Target, tyrosine-protein phosphatase yvh1 isoform X1 from Copidosoma floridanum: MHGYVYIHITQIKCKRCRSLLFTEEASPPLDSHGQLIKAGERSTKCNSDVPEECLFLAEENMPDWVQEVVDRENWIKGKLYCPLCHARIGSFDFVSTKKCNCGEYVPPPIRITYSKVDSPHR

Starting minibinder, 67 residues: MTEQLAKLILYKFKSRAGFQPLKKIDLSNPEEVLRDFEILLEEFKDDPEYEELKEAYEYFLKYFKNQ

The site on the target was formed mostly by loops. It comprised an acidic pair (Glu59, Glu60), a largely hydrophobic patch (Trp75, Ile76, Phe94, Val95), the neighboring polar residues Asn74, Ser96 and Thr97, and a proline-rich stretch following Val106. The starting binder engaged it mainly through helix 1, with further contacts from Lys24 in the following loop and Glu52 in helix 3.

All structures and outcomes described here were computed, with each effect inferred from a model's assessment of the interface and none measured. Each candidate was made from, and compared with, the best design up to that point, termed the template.

## Candidate 1: Ile9Lys, Leu22Met, Glu52Asp

The combination of Ile9Lys, Leu22Met and Glu52Asp was predicted to weaken binding. Lys9 in helix 1 rested against target Thr97, and Met22 in the loop against target Asn74 and Trp75, where the original residues had made only glancing contact. However, the shorter Asp52 lost the hydrogen bond to target Thr97, and those from binder Lys12 to Thr97 and from binder Gln4 to the target Val106 backbone also disappeared. The loss could not be assigned to any one change.

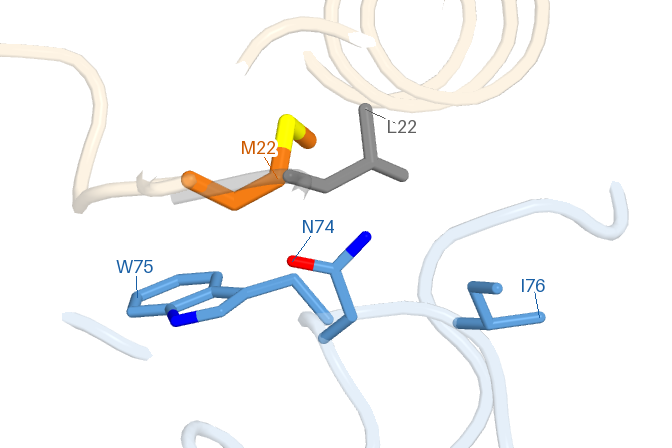
Leu22Met near target Asn74, Trp75 and Ile76, with the old side chain in gray, the new one in orange and target residues in blue. These views use one predicted model apiece and draw its polar contacts as dashes; some don't hold up in repeat predictions, and the text doesn't count them.

## Candidate 2: Glu3Ile, Ile25Phe, Glu52Leu

Together, Glu3Ile, Ile25Phe and Glu52Leu were strongly disfavored by the calculation. In the template, Glu3 in helix 1 had no stable partner, Ile25 in the loop grazed target Glu59, and Glu52 hydrogen-bonded to target Thr97. A leucine side chain cannot make that bond, but the candidate could not be placed reliably on the target, so the cause remained unresolved.

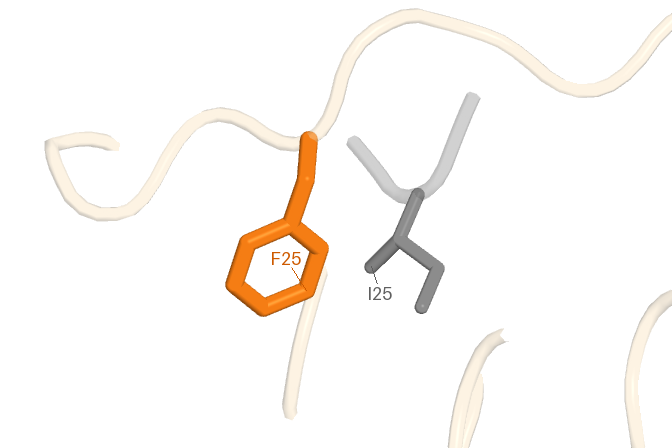
Ile25Phe, with no target residue near enough to be drawn.

## Candidate 3: Leu22Trp

Leu22Trp was expected to hurt considerably. The loop leucine had lain at the edge of target Asn74, Trp75 and Ile76, and its replacement left no well-defined binding mode. The indole may have been too bulky for this position.

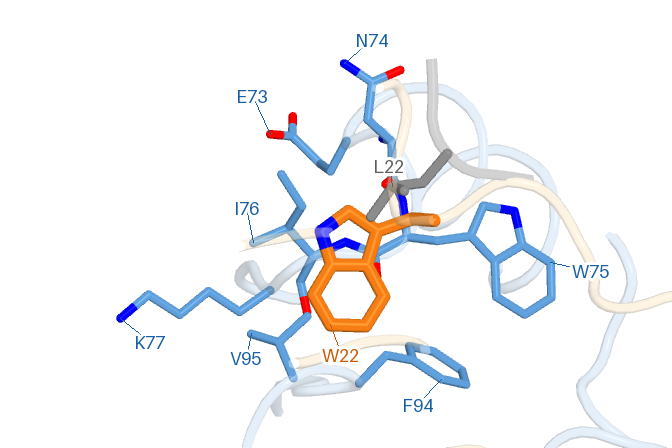
Leu22Trp laid onto the template's pose, with target residues including Asn74, Trp75, Ile76 and Phe94.

## Candidate 4: Phe19Tyr

The calculation strongly disfavored Phe19Tyr. This loop residue had made no persistent contact with the target, yet adding a hydroxyl left the binder's placement uncertain. Interface contacts did not explain the result, although an effect on the loop's own conformation was possible.

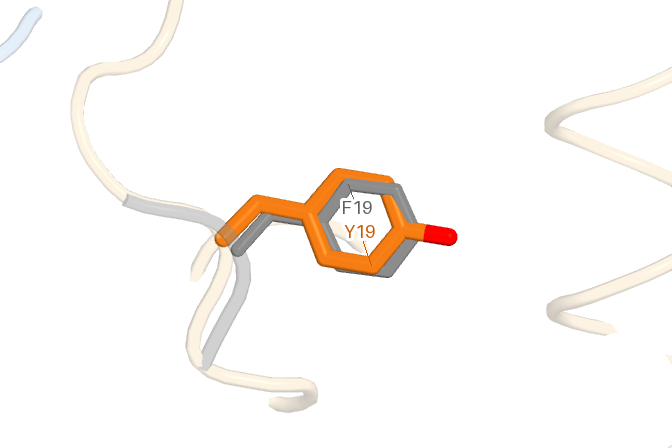
Phe19Tyr, with no target residue within drawing range.

## Candidate 5: Gln4Lys

Weaker binding was predicted for Gln4Lys. Near the start of helix 1, the glutamine had hydrogen-bonded to the backbone of target Val106 and lain against Pro108. No reliable complex emerged with lysine, whose charged tip may have suited this nonpolar stretch less well than a neutral amide.

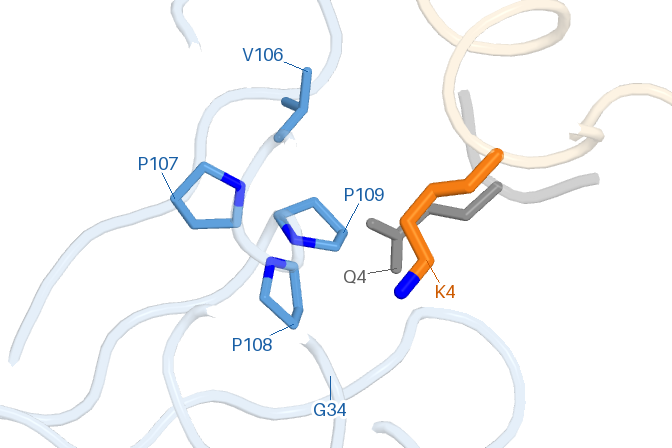
Gln4Lys beside target Val106, Pro107, Pro108 and Pro109.

## Candidate 6: Pro21Asp

Pro21Asp was disfavored by the calculation. The loop proline had brushed target Asn74, whereas aspartate found no steady partner. Binder Leu8 and Lys24 gained contacts with target Val106 and Glu60, respectively, but binder Tyr11 lost its hold on target Glu59 and binder Gln4 lost its hydrogen bond. Removing the proline's backbone constraint may have shifted how the binder sat.

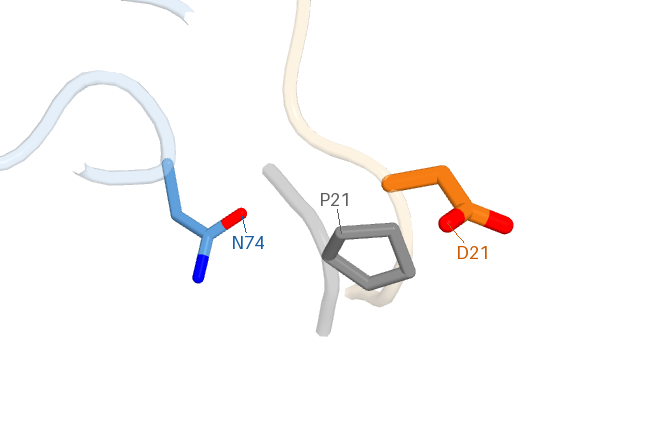
Pro21Asp and target Asn74.

## Candidate 7: Leu22Ile

The change Leu22Ile was expected to hurt. Leucine's light contact with target Asn74, Trp75 and Ile76 gave way to an ill-defined complex. Because the two residues are isomers, the result suggested sensitivity to shape, perhaps to branching next to the backbone. The starting design remained the template.

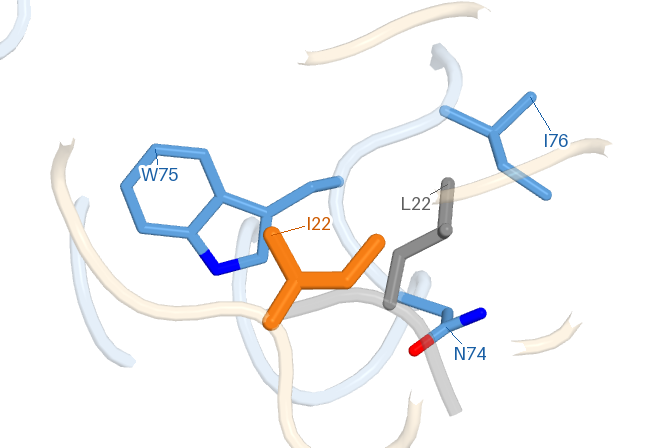
Leu22Ile alongside target Asn74, Trp75 and Ile76.

## Candidate 8: Leu8Asn

Leu8Asn was predicted to strengthen binding greatly. Leucine at this helix 1 position had packed against target Phe94. Asparagine kept that contact, added Val95 and formed a hydrogen bond to the Ser96 backbone. Binder Ser15 also met target Ile76, and binder Gln4 exchanged its hydrogen bond to target Val106 for packing, while binder Lys12 and Glu52 lost their bonds to target Thr97.

A loop bearing hydrophobic side chains can still expose polar backbone groups, and the short amide probably satisfied one that leucine could not. This candidate became the template.

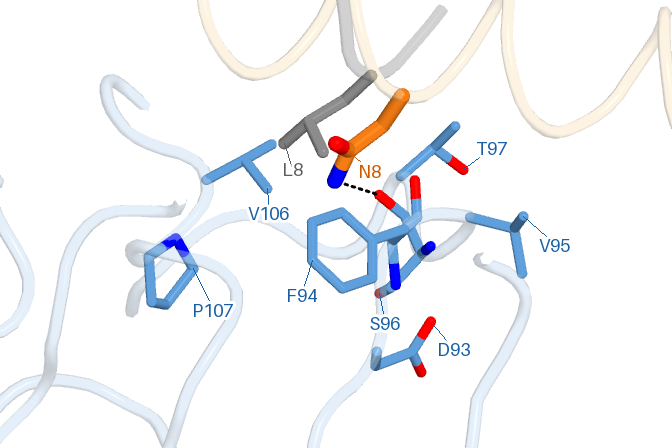
Leu8Asn among target residues including Phe94, Val95, Ser96 and Thr97.

## Candidate 9: Leu5Phe

Leu5Phe left predicted binding essentially unchanged. The ring preserved this helix 1 residue's contacts with target Thr97 and Val106 and extended to Lys99, while binder Thr2 reached target Tyr105. The added contacts brought no evident benefit, and the template kept Leu5.

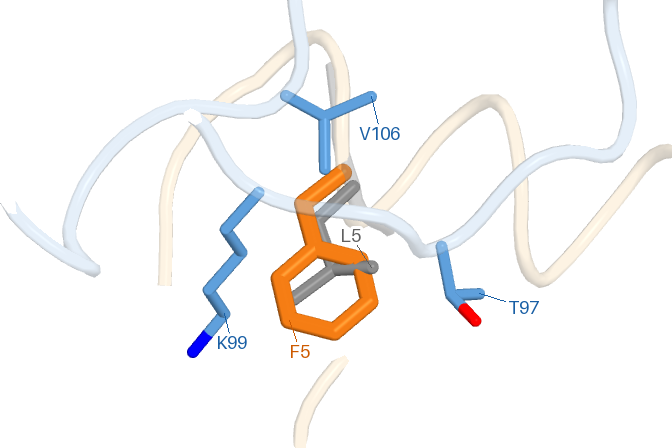
Leu5Phe with target Thr97, Lys99 and Val106.

## Candidate 10: Glu52Ala

Glu52Ala was favored by the calculation. Since the introduction of Asn8, this helix 3 glutamate had only skimmed target Thr97, and alanine made no lasting contact. No new interaction explained the gain, though removing an unpaired carboxylate from the rim of the interface may have contributed. Ala52 was carried forward with Asn8.

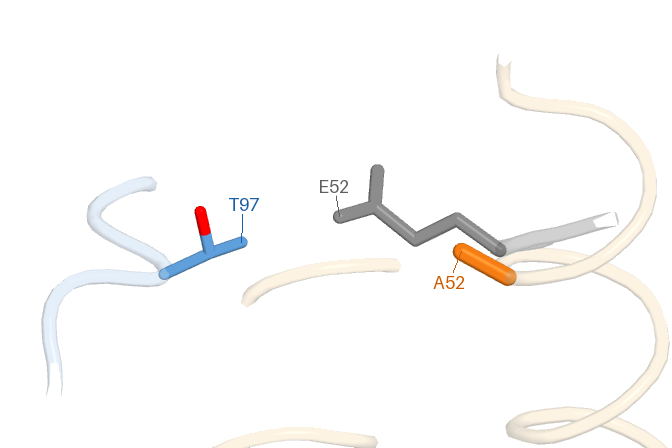
Glu52Ala and target Thr97.

## Candidate 11: Gln4Arg, Tyr11Val, Lys12His

Combining Gln4Arg, Tyr11Val and Lys12His in helix 1 was predicted to weaken binding markedly. Arg4 added a hydrogen bond to the target Val106 backbone and contact with Pro108. Val11, however, reached only target Val95, giving up the tyrosine's hydrogen bond to Glu59 and its packing against Trp75 and Phe94. His12 scarcely reached target Val95, and binder Lys7 lost its salt bridge to target Glu60. Loss of the tyrosine was a plausible cause, but was not tested alone.

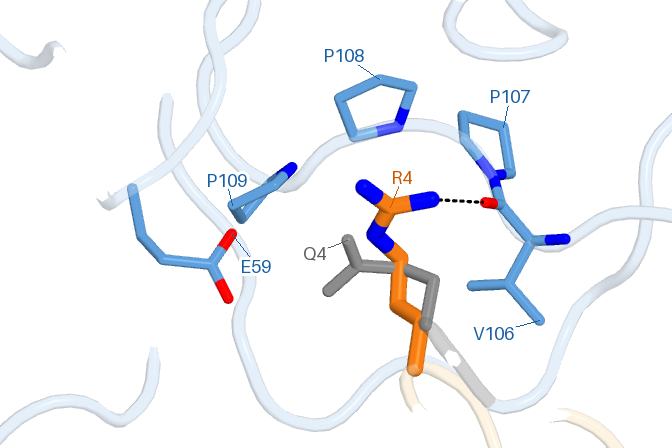
Gln4Arg with target Glu59 and Val106 through Pro109.

## Candidate 12: Asn8Gln, Lys12Phe, Leu22Val

Asn8Gln, Lys12Phe and Leu22Val were jointly expected to hurt substantially. The longer Gln8 retained target Phe94 and the Ser96 backbone bond but lost Val95, against which Phe12 packed as lysine had. In the loop, Leu22 had by now settled against target Asn74 and Trp75, and the shorter valine hardly reached them. Poorer fit at binder position 8 or 22 may have contributed, although the three effects were not separable.

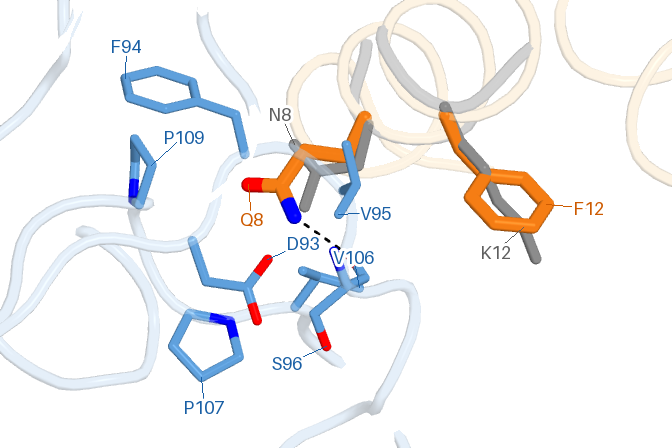
Asn8Gln and Lys12Phe near target residues including Phe94, Val95 and Ser96.

## Candidate 13: Gln4Met

For Gln4Met, much weaker binding was predicted. The side chain moved from target Val106 to Pro108, and binder Leu5 lost contact with target Thr97. Binder Asn8 gained hydrogen bonds to target Thr97 and the Phe94 backbone but no longer packed against Phe94 or Val95. Helix 1 appeared to have shifted, with the new bonds failing to compensate for the lost packing.

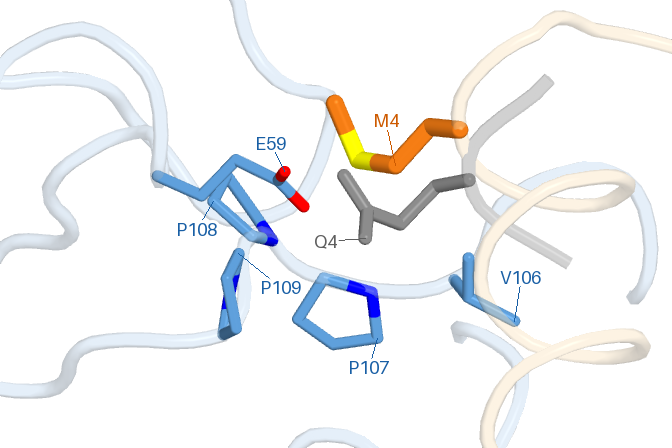
Gln4Met beside target Glu59, Val106 and Pro107 through Pro109.

## Candidate 14: Leu5Val

The calculation heavily disfavored Leu5Val. Leucine had spanned target Thr97 and Val106, whereas valine reached only Val106. Contacts of binder Asn8 with target Val95 and of binder Ser15 with target Ile76 were also lost. Given that phenylalanine had been tolerated, this position probably needed enough length to bridge both partners and seat the helix.

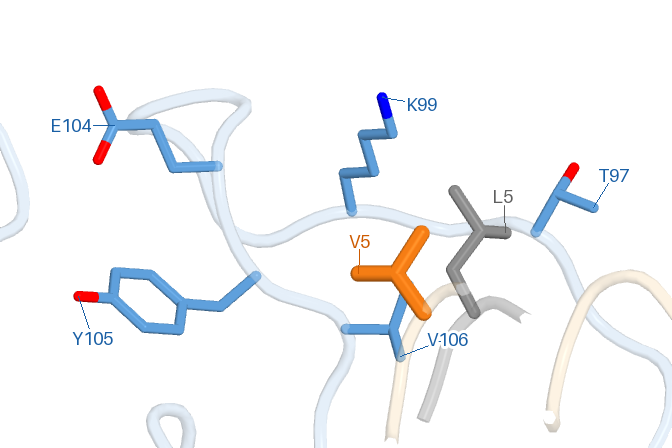
Leu5Val with target residues including Thr97, Lys99 and Val106.

## Candidate 15: Ser15Ala, Leu22Met, Lys24Arg

Together, Ser15Ala, Leu22Met and Lys24Arg were expected to help. Ala15 in helix 1 kept the contact with target Ile76, now through a nonpolar side chain. Met22 retained packing against target Asn74 and Trp75, and its backbone gained a hydrogen bond to Trp75. Whereas Lys24 had simply rested on target Trp75, Arg24 also lay against Glu59 and Glu60 and hydrogen-bonded to Gln67 and the Glu59 backbone.

A guanidinium group, with its positive charge and multiple donors, plausibly suited this acidic edge, but no change was isolated. All three entered the template.

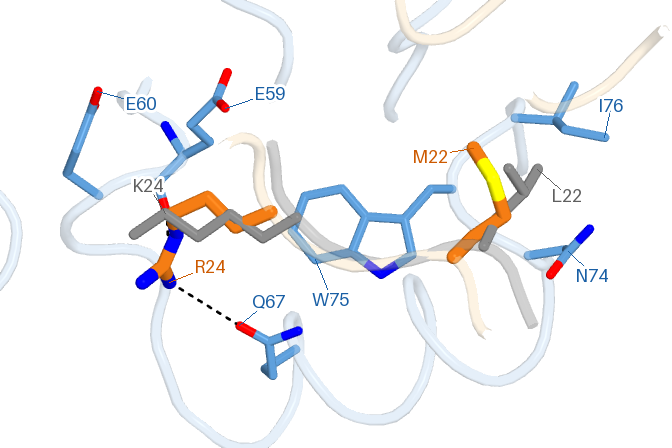
Lys24Arg and Leu22Met with target Glu59, Glu60, Gln67, Asn74, Trp75 and Ile76.

## Candidate 16: Asn8Thr, Met22Leu, Arg24Lys

Asn8Thr, combined with the reversions Met22Leu and Arg24Lys, was predicted to weaken binding. Thr8 contacted target Val95, Ser96 and Thr97 but lost Phe94 and the Ser96 backbone bond. Leu22 kept only target Asn74, and Lys24 lay against target Glu59 and Trp75 without arginine's hydrogen bonds. Binder Thr2 gained contact with target Tyr105. Each changed position had lost hydrogen bonding, so any could have contributed, and the template was retained.

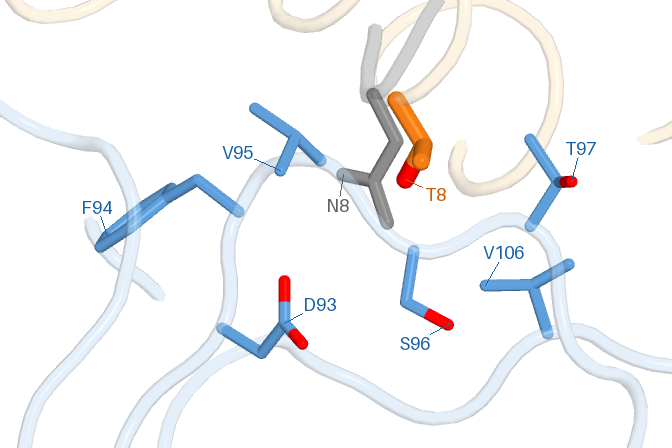
Asn8Thr with target Asp93 through Thr97 and Val106.

## Final design and preferences of the site

The best design was candidate 15: MTEQLAKNILYKFKARAGFQPMKRIDLSNPEEVLRDFEILLEEFKDDPEYEALKEAYEYFLKYFKNQ

It carried Leu8Asn, Ser15Ala, Leu22Met, Lys24Arg and Glu52Ala. Its interface was modelled with confidence, and it was predicted to bind much more strongly than the starting design.

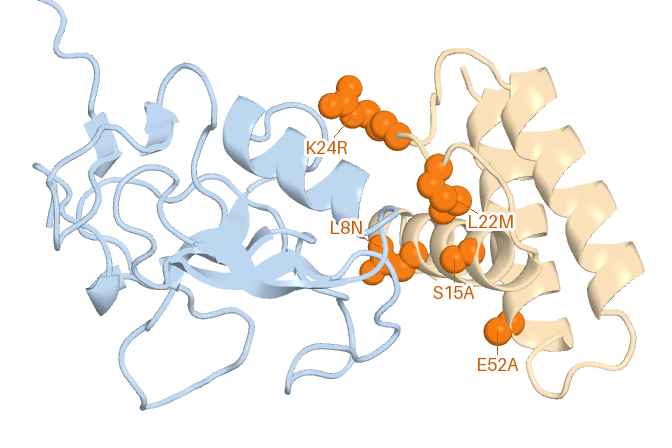
The final complex, with the target in pale blue, the binder in pale orange and side chains that differ from the start as orange spheres.

In binder helix 1, the predictions favored a short amide at position 8, able to bond to the target Ser96 backbone while packing against Phe94 and Val95. They also favored glutamine at position 4, against target Val106, and leucine or phenylalanine at position 5, spanning target Thr97 and Val106. The preferred helix retained Tyr11 against target Glu59, Trp75 and Phe94, and Lys7 paired with target Glu59 and Glu60, while binder Lys12 and Ala15 covered target Val95 and Ile76, respectively. In the binder loop, a flexible Met22 and a cationic Arg24 near target Trp75 were favored as a set with Ala15. Alanine was preferred to glutamate at position 52 once Asn8 was present.

The predictions argued against lysine or methionine at binder position 4, valine at 5, and tryptophan or isoleucine at 22. Replacing Tyr11 or Asn8 was disfavored as well, though only tested alongside other changes. They also favored keeping binder Phe19 and Pro21 over tyrosine and aspartate, even though these loop residues made little or no contact with the target.